# Shaping a minibinder for a PNPLA domain-containing protein

An arginine on a target loop stands out at this site, offering a positive charge, a long side chain to lean against and backbone groups for hydrogen bonding. It belongs to a PNPLA domain-containing protein, which also presents leucine-rich and methionine-rich patches to a 63-residue minibinder.

Target sequence: MIECGLVLEGGGMKGIYTAGVLEYFMEKNLYFQNCYGVSAGACHLCSYISKQKKRAYRVALNYLKDKNYCSLHSLLTTGDLFNAELCYNQIPNKLDPYDYKTAAKYEGNAYAVVTNIRTGEAEYMPMREMYKDTIAVRASASLPLVSRNVKIGNEYYLDGGIADAVPIRRAIADGNVKNVVILTKETGYVRKQASPMMLNIIKLKYAKYPKIYELTENRYARYNETLQFLEKEEKAGRAFVIRPQRANDIGRIEKNREKLEALYRLGYQDAKKHYGELAAFLKKEKEL

Starting binder: SNLSPAEARRMVRISKRRKFNALGYIAWLEYMSKPGQPNPHIDEAKAAYRRNKRLIVEYERMA

Co-folded model of the target and the binder:
Amino acid sequence: MIECGLVLEGGGMKGIYTAGVLEYFMEKNLYFQNCYGVSAGACHLCSYISKQKKRAYRVALNYLKDKNYCSLHSLLTTGDLFNAELCYNQIPNKLDPYDYKTAAKYEGNAYAVVTNIRTGEAEYMPMREMYKDTIAVRASASLPLVSRNVKIGNEYYLDGGIADAVPIRRAIADGNVKNVVILTKETGYVRKQASPMMLNIIKLKYAKYPKIYELTENRYARYNETLQFLEKEEKAGRAFVIRPQRANDIGRIEKNREKLEALYRLGYQDAKKHYGELAAFLKKEKEL
Amino acid sequence: SNLSPAEARRMVRISKRRKFNALGYIAWLEYMSKPGQPNPHIDEAKAAYRRNKRLIVEYERMA
Repeated sequence: MIECGLVLEGGGMKGIYTAGVLEYFMEKNLYFQNCYGVSAGACHLCSYISKQKKRAYRVALNYLKDKNYCSLHSLLTTGDLFNAELCYNQIPNKLDPYDYKTAAKYEGNAYAVVTNIRTGEAEYMPMREMYKDTIAVRASASLPLVSRNVKIGNEYYLDGGIADAVPIRRAIADGNVKNVVILTKETGYVRKQASPMMLNIIKLKYAKYPKIYELTENRYARYNETLQFLEKEEKAGRAFVIRPQRANDIGRIEKNREKLEALYRLGYQDAKKHYGELAAFLKKEKEL
Repeated sequence: SNLSPAEARRMVRISKRRKFNALGYIAWLEYMSKPGQPNPHIDEAKAAYRRNKRLIVEYERMA
């Protein structure tokens, strides 16, 4: 078990890049002590902690033609763009079984990052406790406007990216001196403010949860500030960042299998290309 | 087909929900899209928005 944090950004279907990076890590037996997955990052973290090679690839690609996987049909009929019954019950429990037992034996910690819609705070839900279901992962990947709020206990949750899109500060606060960060956004990416239309619809839909509007309004500034902080951590030798070098034409929804396969291979190849540097980073003594 | 007034009122509520969900999806897609690039998902969502707007009017006549 590597004494280092692993931080996984979301990105919808762009998260297949992360699945490619994690596949290489599994082949090299690189398993991290503390893992933090946001949205699609939490989804792909599942097959990493269960040690199921190629499962994240299969889950990302084998259901693209199913009208319930990610569709307007699913959104209009169920309230979820990514169909919850297919994605979080039928796939992990029947169609491509998730190895809950191996995941429960993961020697480190793994967290799905969620946003409590009442408080506006990020919460870090243990994934080793997912013995029968994936509700924490579902909550982490439940995007505003296109997903239902997810009830866990007495609280309601949405996608972790609202409150903590790249949880590097949480990883540091948990005692990780070194962190590996996988981003789905390309080098040089700067997040823009949400449009007035999006902000108005968020305000209307989440009128009972005013923290969601507040977080959406300032998300661009908080995200960009977090990336600047991460850049400082990288220059200080405390973070190692893996990310695409160039923008691509793949959005958060992509139905073209060949484009998604290419992005998966890019993630794998980037991890392989930078493995020597990564190995050196992991061996370097902590500076106090 | 002839819906009862109660069935029509239920269809009004469903159509309003679907119209609002389509509108939210349009906003989410436009925020995620590069300016000036066509996005077939946006066109599909706009068609669903317009369809449900028409259905609301039709079902309100039956309620």

All structures and outcomes here are computed rather than measured, with each change in binding reflecting how a structure prediction model rates that variant's interface.

Each round applies its swaps to the running best and is compared with it. Residues numbered up to 63 are the binder's here; higher numbers, including that arginine, R252, are the target's.

## Round 1: N21L

What happens when N21 in the binder's first helix becomes leucine? The swap is expected to enhance affinity. Asparagine rests against target L75, whereas leucine reaches both L75 and L76, probably making a better match for this greasy patch. N21L joins the running best.

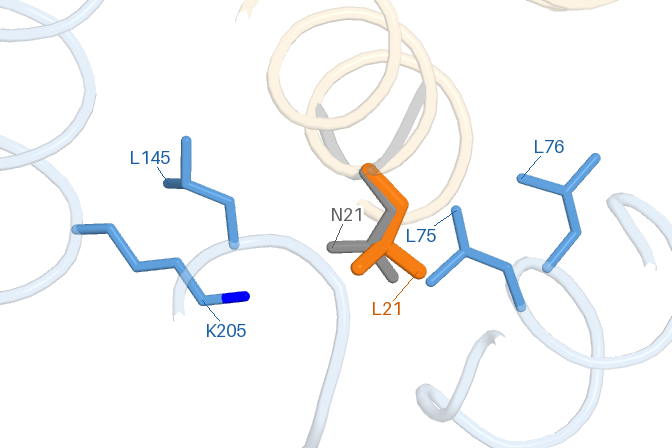
N21L near target L75 and L76, with the old side chain in gray, the new one in orange and target residues in blue. In every panel, a dashed line is a polar contact in that particular model; the discussion ignores those that don't recur across predictions.

## Round 2: R18S/E30S/E44D

How do shorter side chains fare across both helices? The predicted effect of R18S/E30S/E44D is negative. R18 lies against target L76 and hydrogen-bonds to its backbone, while serine only grazes it. D44 draws back from target L72, and S30 loses a faint touch on M197. Any of these losses could contribute, and the swaps are dropped.

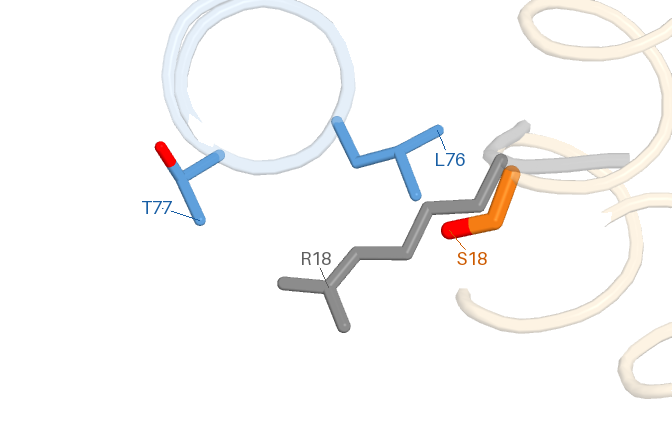
R18S beside target L76 and T77.

## Round 3: W28D

What if the first helix trades its tryptophan for aspartate? W28D is predicted to be tolerated, with little net change. The ring nestles among target L81, L143, V146, R252 and I253. Aspartate gives up that packing for a salt bridge to R252, while binder Y31 gains contact with target K192. These gains may offset the loss. The running best keeps W28.

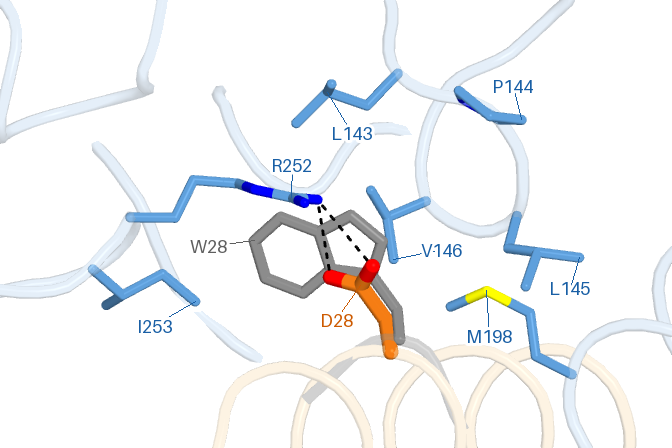
W28D among target L143, V146, R252 and I253.

## Round 4: L21Y

How does an aromatic ring do at position 21? L21Y is expected to reduce affinity. Tyrosine retains leucine's contacts with target L75 and L76 and adds G79, so contacts alone do not explain the result. Leucine stays, perhaps suiting this patch because it is less polar than asparagine and smaller than tyrosine.

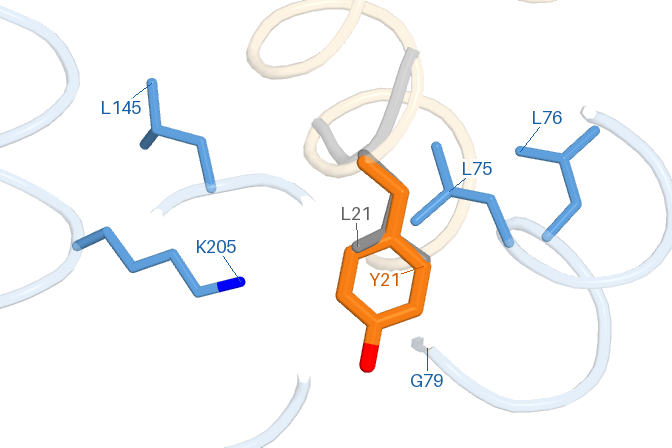
L21Y near target L75, L76 and G79.

## Round 5: R18Q/L21N/Q37L

What follows when asparagine returns to position 21 alongside R18Q and, in the second helix, Q37L? The set is predicted to be strongly damaging. Q18 still meets target L76 but loses the backbone hydrogen bond. N21 bonds to the backbone of L75 yet lets go of L76, and L37 loses a glancing contact with D249. A looser hold around L76 is a plausible cause. None is kept.

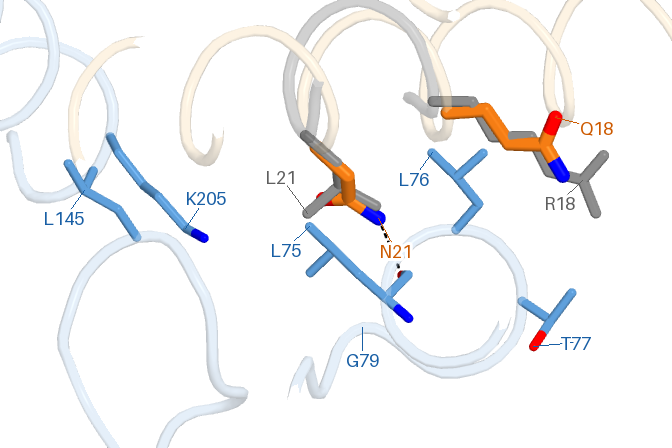
L21N and R18Q around target L75, L76 and T77.

## Round 6: M32D/P38N/N39R

What comes of placing M32D in the binder's loop and P38N/N39R in its second helix? Together they are predicted to be advantageous. Methionine leans on target R252; aspartate instead forms salt bridges with K185 and R191 and a hydrogen bond with Y189, a natural fit for a carboxylate.

Where proline had no lasting contact, N38 meets target G251 and R252 and bonds to the latter's backbone. Position 39 stays off the interface. Binder W28 and Q37 gain hydrogen bonds to R252 and I250 respectively, while Y31 loses one to K192. No swap can be credited alone, and all three enter the running best.

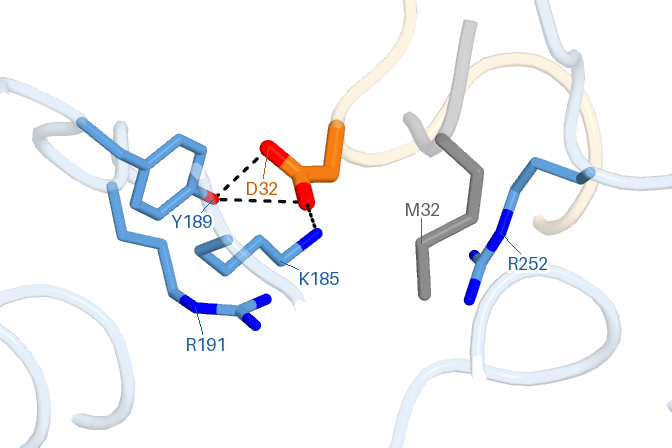
M32D with target K185, Y189, R191 and R252.

## Round 7: V57A

Does trimming a valine late in the second helix matter? V57A leaves predicted affinity about the same. Neither side chain has a stable contact with the target, which probably explains the indifference. V57 remains.

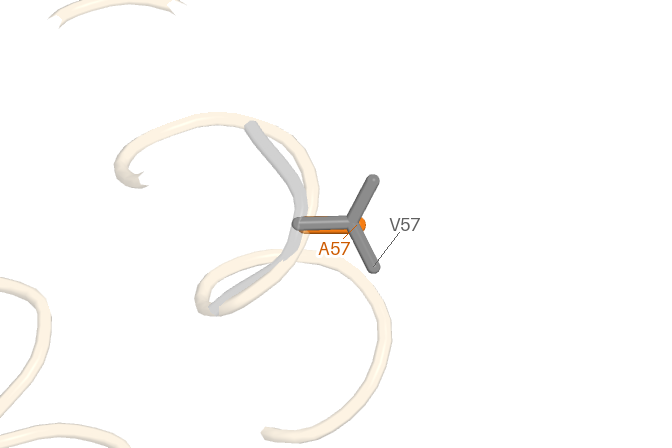
V57A, with no target residue close enough to draw.

## Round 8: R18V/D32M/Q37F

How does the design respond when three polar side chains turn hydrophobic? R18V/D32M/Q37F is expected to reduce affinity sharply. V18 touches target L76 without bonding to it. M32 abandons K185, Y189 and R191 for R252. F37 lies against D249 and I250 but cannot make glutamine's hydrogen bond, and binder W28 and N38 lose theirs to R252. Nonpolar contact seems a poor substitute for this network, and the set is discarded.

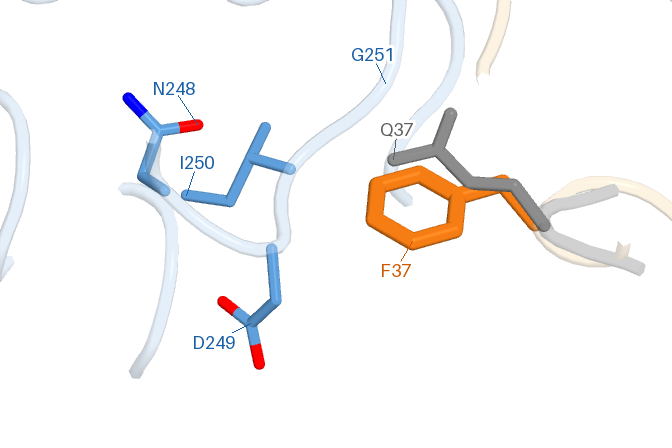
Q37F beside target D249, I250 and G251.

## Round 9: A45W

What does tryptophan do in place of A45 in the second helix? The predicted effect is strongly negative. Alanine only brushes target L72, while tryptophan covers L72 and L75. However, binder Y25 loses L72, W28 loses L81, and R18 loses its bond to L76. The large ring appears to displace its neighbors, so A45 stays.

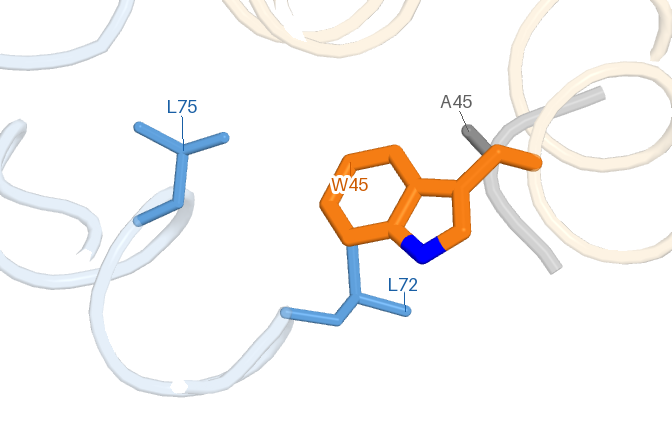
A45W next to target L72 and L75.

## Round 10: A22V/A27L/H41N

What if two first-helix alanines grow while H41 in the second helix becomes asparagine? A22V/A27L/H41N is predicted to be damaging. V22 settles against target L76, and L27 extends from M198 to M197 and I201, but N41 retreats from I253. Binder W28 and D32 gain interactions, whereas R18 loses its bond to L76 and L21 its contact there. The losses may outweigh the gains, and the running best stands.

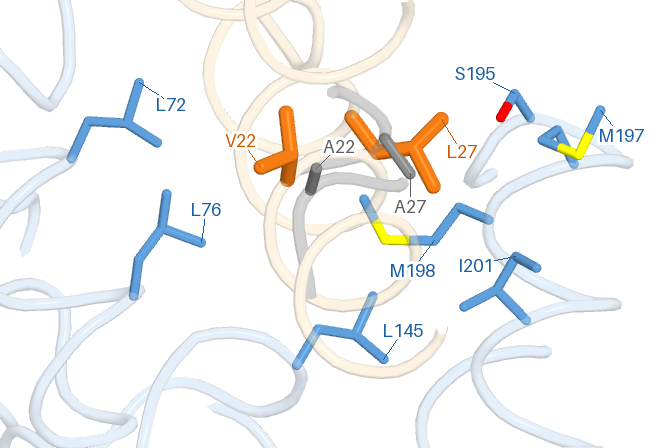
A27L and A22V with target L76, M197, M198 and I201.

## Round 11: D32V/H41Q/A45L

How does D32V in the loop combine with H41Q/A45L in the second helix? A large reduction in affinity is expected. Valine touches target R252 but forfeits aspartate's salt bridges and hydrogen bond. Q41 leaves I253, L45 presses on L72, and binder R18, W28 and Q37 lose hydrogen bonds. The missing charge and the bulk at position 45 are both suspects. Nothing carries forward.

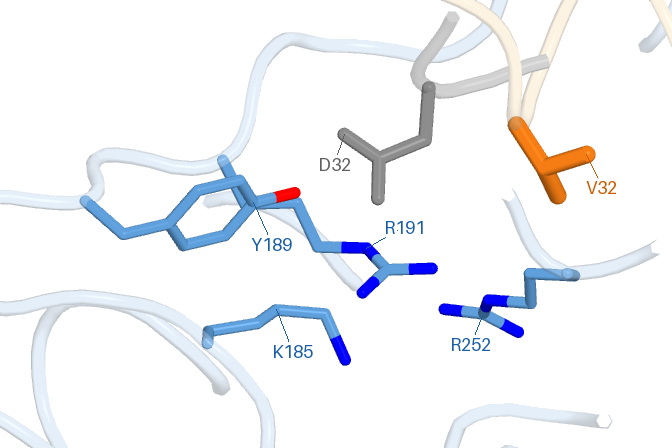
D32V near target K185, Y189, R191 and R252.

## Round 12: L29P/E30D/N38E

What results from L29P/E30D late in the first helix, together with N38E? The combination is predicted to be severely damaging. P29 meets target M198 where leucine skimmed R252 and I253, D30 loses a faint touch on M197, and E38 gives up asparagine's hold on G251 and R252. Proline may also distort the helix, as contacts shift at binder R18, Y25 and A27. The swaps are set aside.

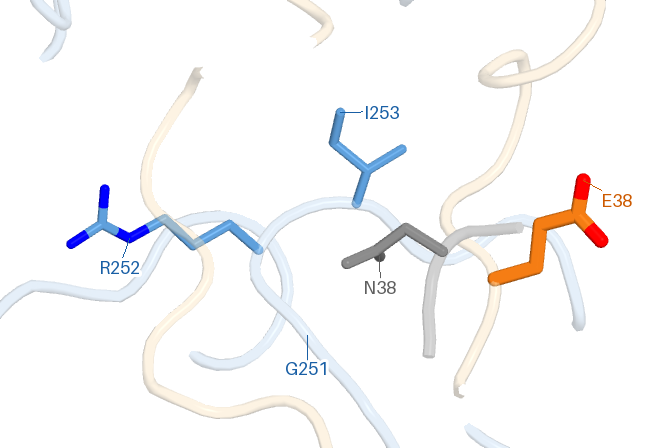
N38E beside target G251, R252 and I253.

## Round 13: G24A/L29R/E30K

How does the first helix take an added methyl group and two basic residues? For G24A/L29R/E30K, the predicted effect is negative. A24 and R29 firm up light contacts with target L145 and I253 respectively, while K30 finds no steady partner. Binder W28 gains P144 and M198 but loses L81 and its bond to R252, and Y25 loses V146. This rearrangement may be the cost, and the set is not retained.

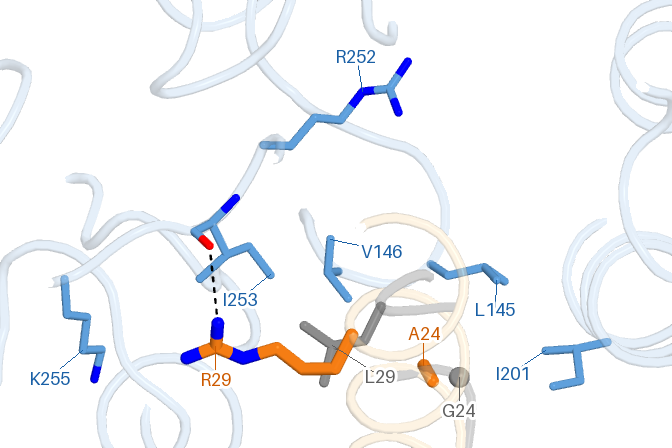
L29R and G24A with target L145, I201, R252 and I253.

## Round 14: F20Y/K34R/E44D

What do conservative swaps in both helices and the loop bring? F20Y/K34R/E44D is predicted to be roughly neutral. Y20 loses phenylalanine's contacts with target I201 and K205, and D44 loosens on L72. R34 turns a passing contact with N248 into a hydrogen bond to its backbone, possibly compensating. The running best is unchanged.

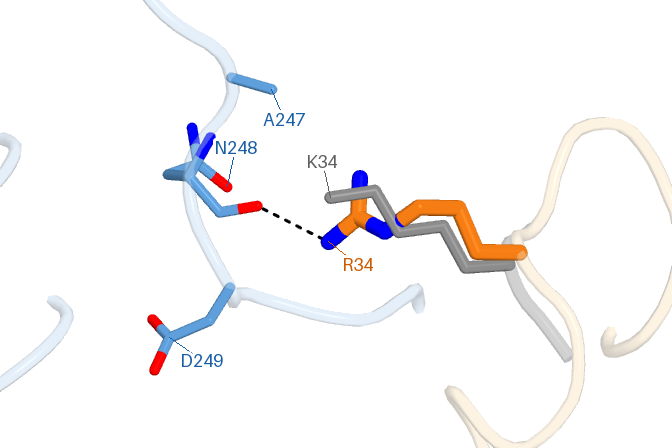
K34R near target A247, N248 and D249.

## What this target wants

The best design comes from round 6 and carries N21L/M32D/P38N/N39R. Its interface is modelled with confidence, and its predicted binding is far better than the starting design's.

Final binder: SNLSPAEARRMVRISKRRKFLALGYIAWLEYDSKPGQNRPHIDEAKAAYRRNKRLIVEYERMA

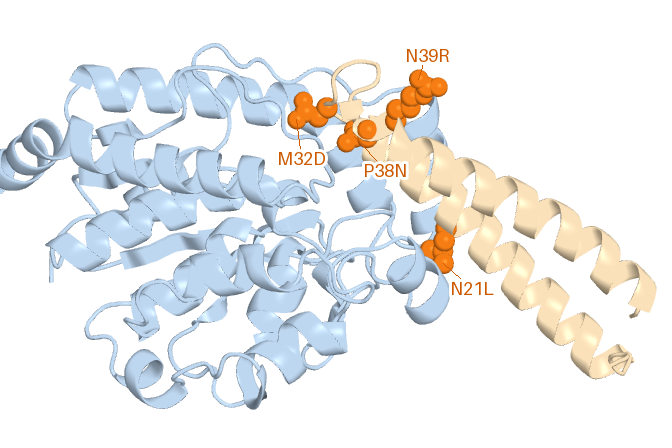
The final complex, with the target in pale blue, the binder in pale orange and side chains changed from the start as orange spheres.

The predictions favor a hydrophobic face on the first helix. Leucine at 21 suits target L75 and L76 better than asparagine or tyrosine. Y25 and W28 cover the surface around L81 and V146, although aspartate is tolerated at 28, and F20, L23 and A27 face the target helix bearing M198 and I201.

They also favor polar partners around that face: arginine at 18 for the backbone of target L76, aspartate at 32 for K185, Y189 and R191, and amides at 37 and 38 for the backbone of I250 and R252, with H41 resting on I253. These preferences are less certain because they come from combined swaps.

The predictions argue against tryptophan at 45 and, more tentatively, against proline at 29 or a nonpolar residue at 32. Added bulk tends to fare poorly when its new contacts come at the expense of existing ones.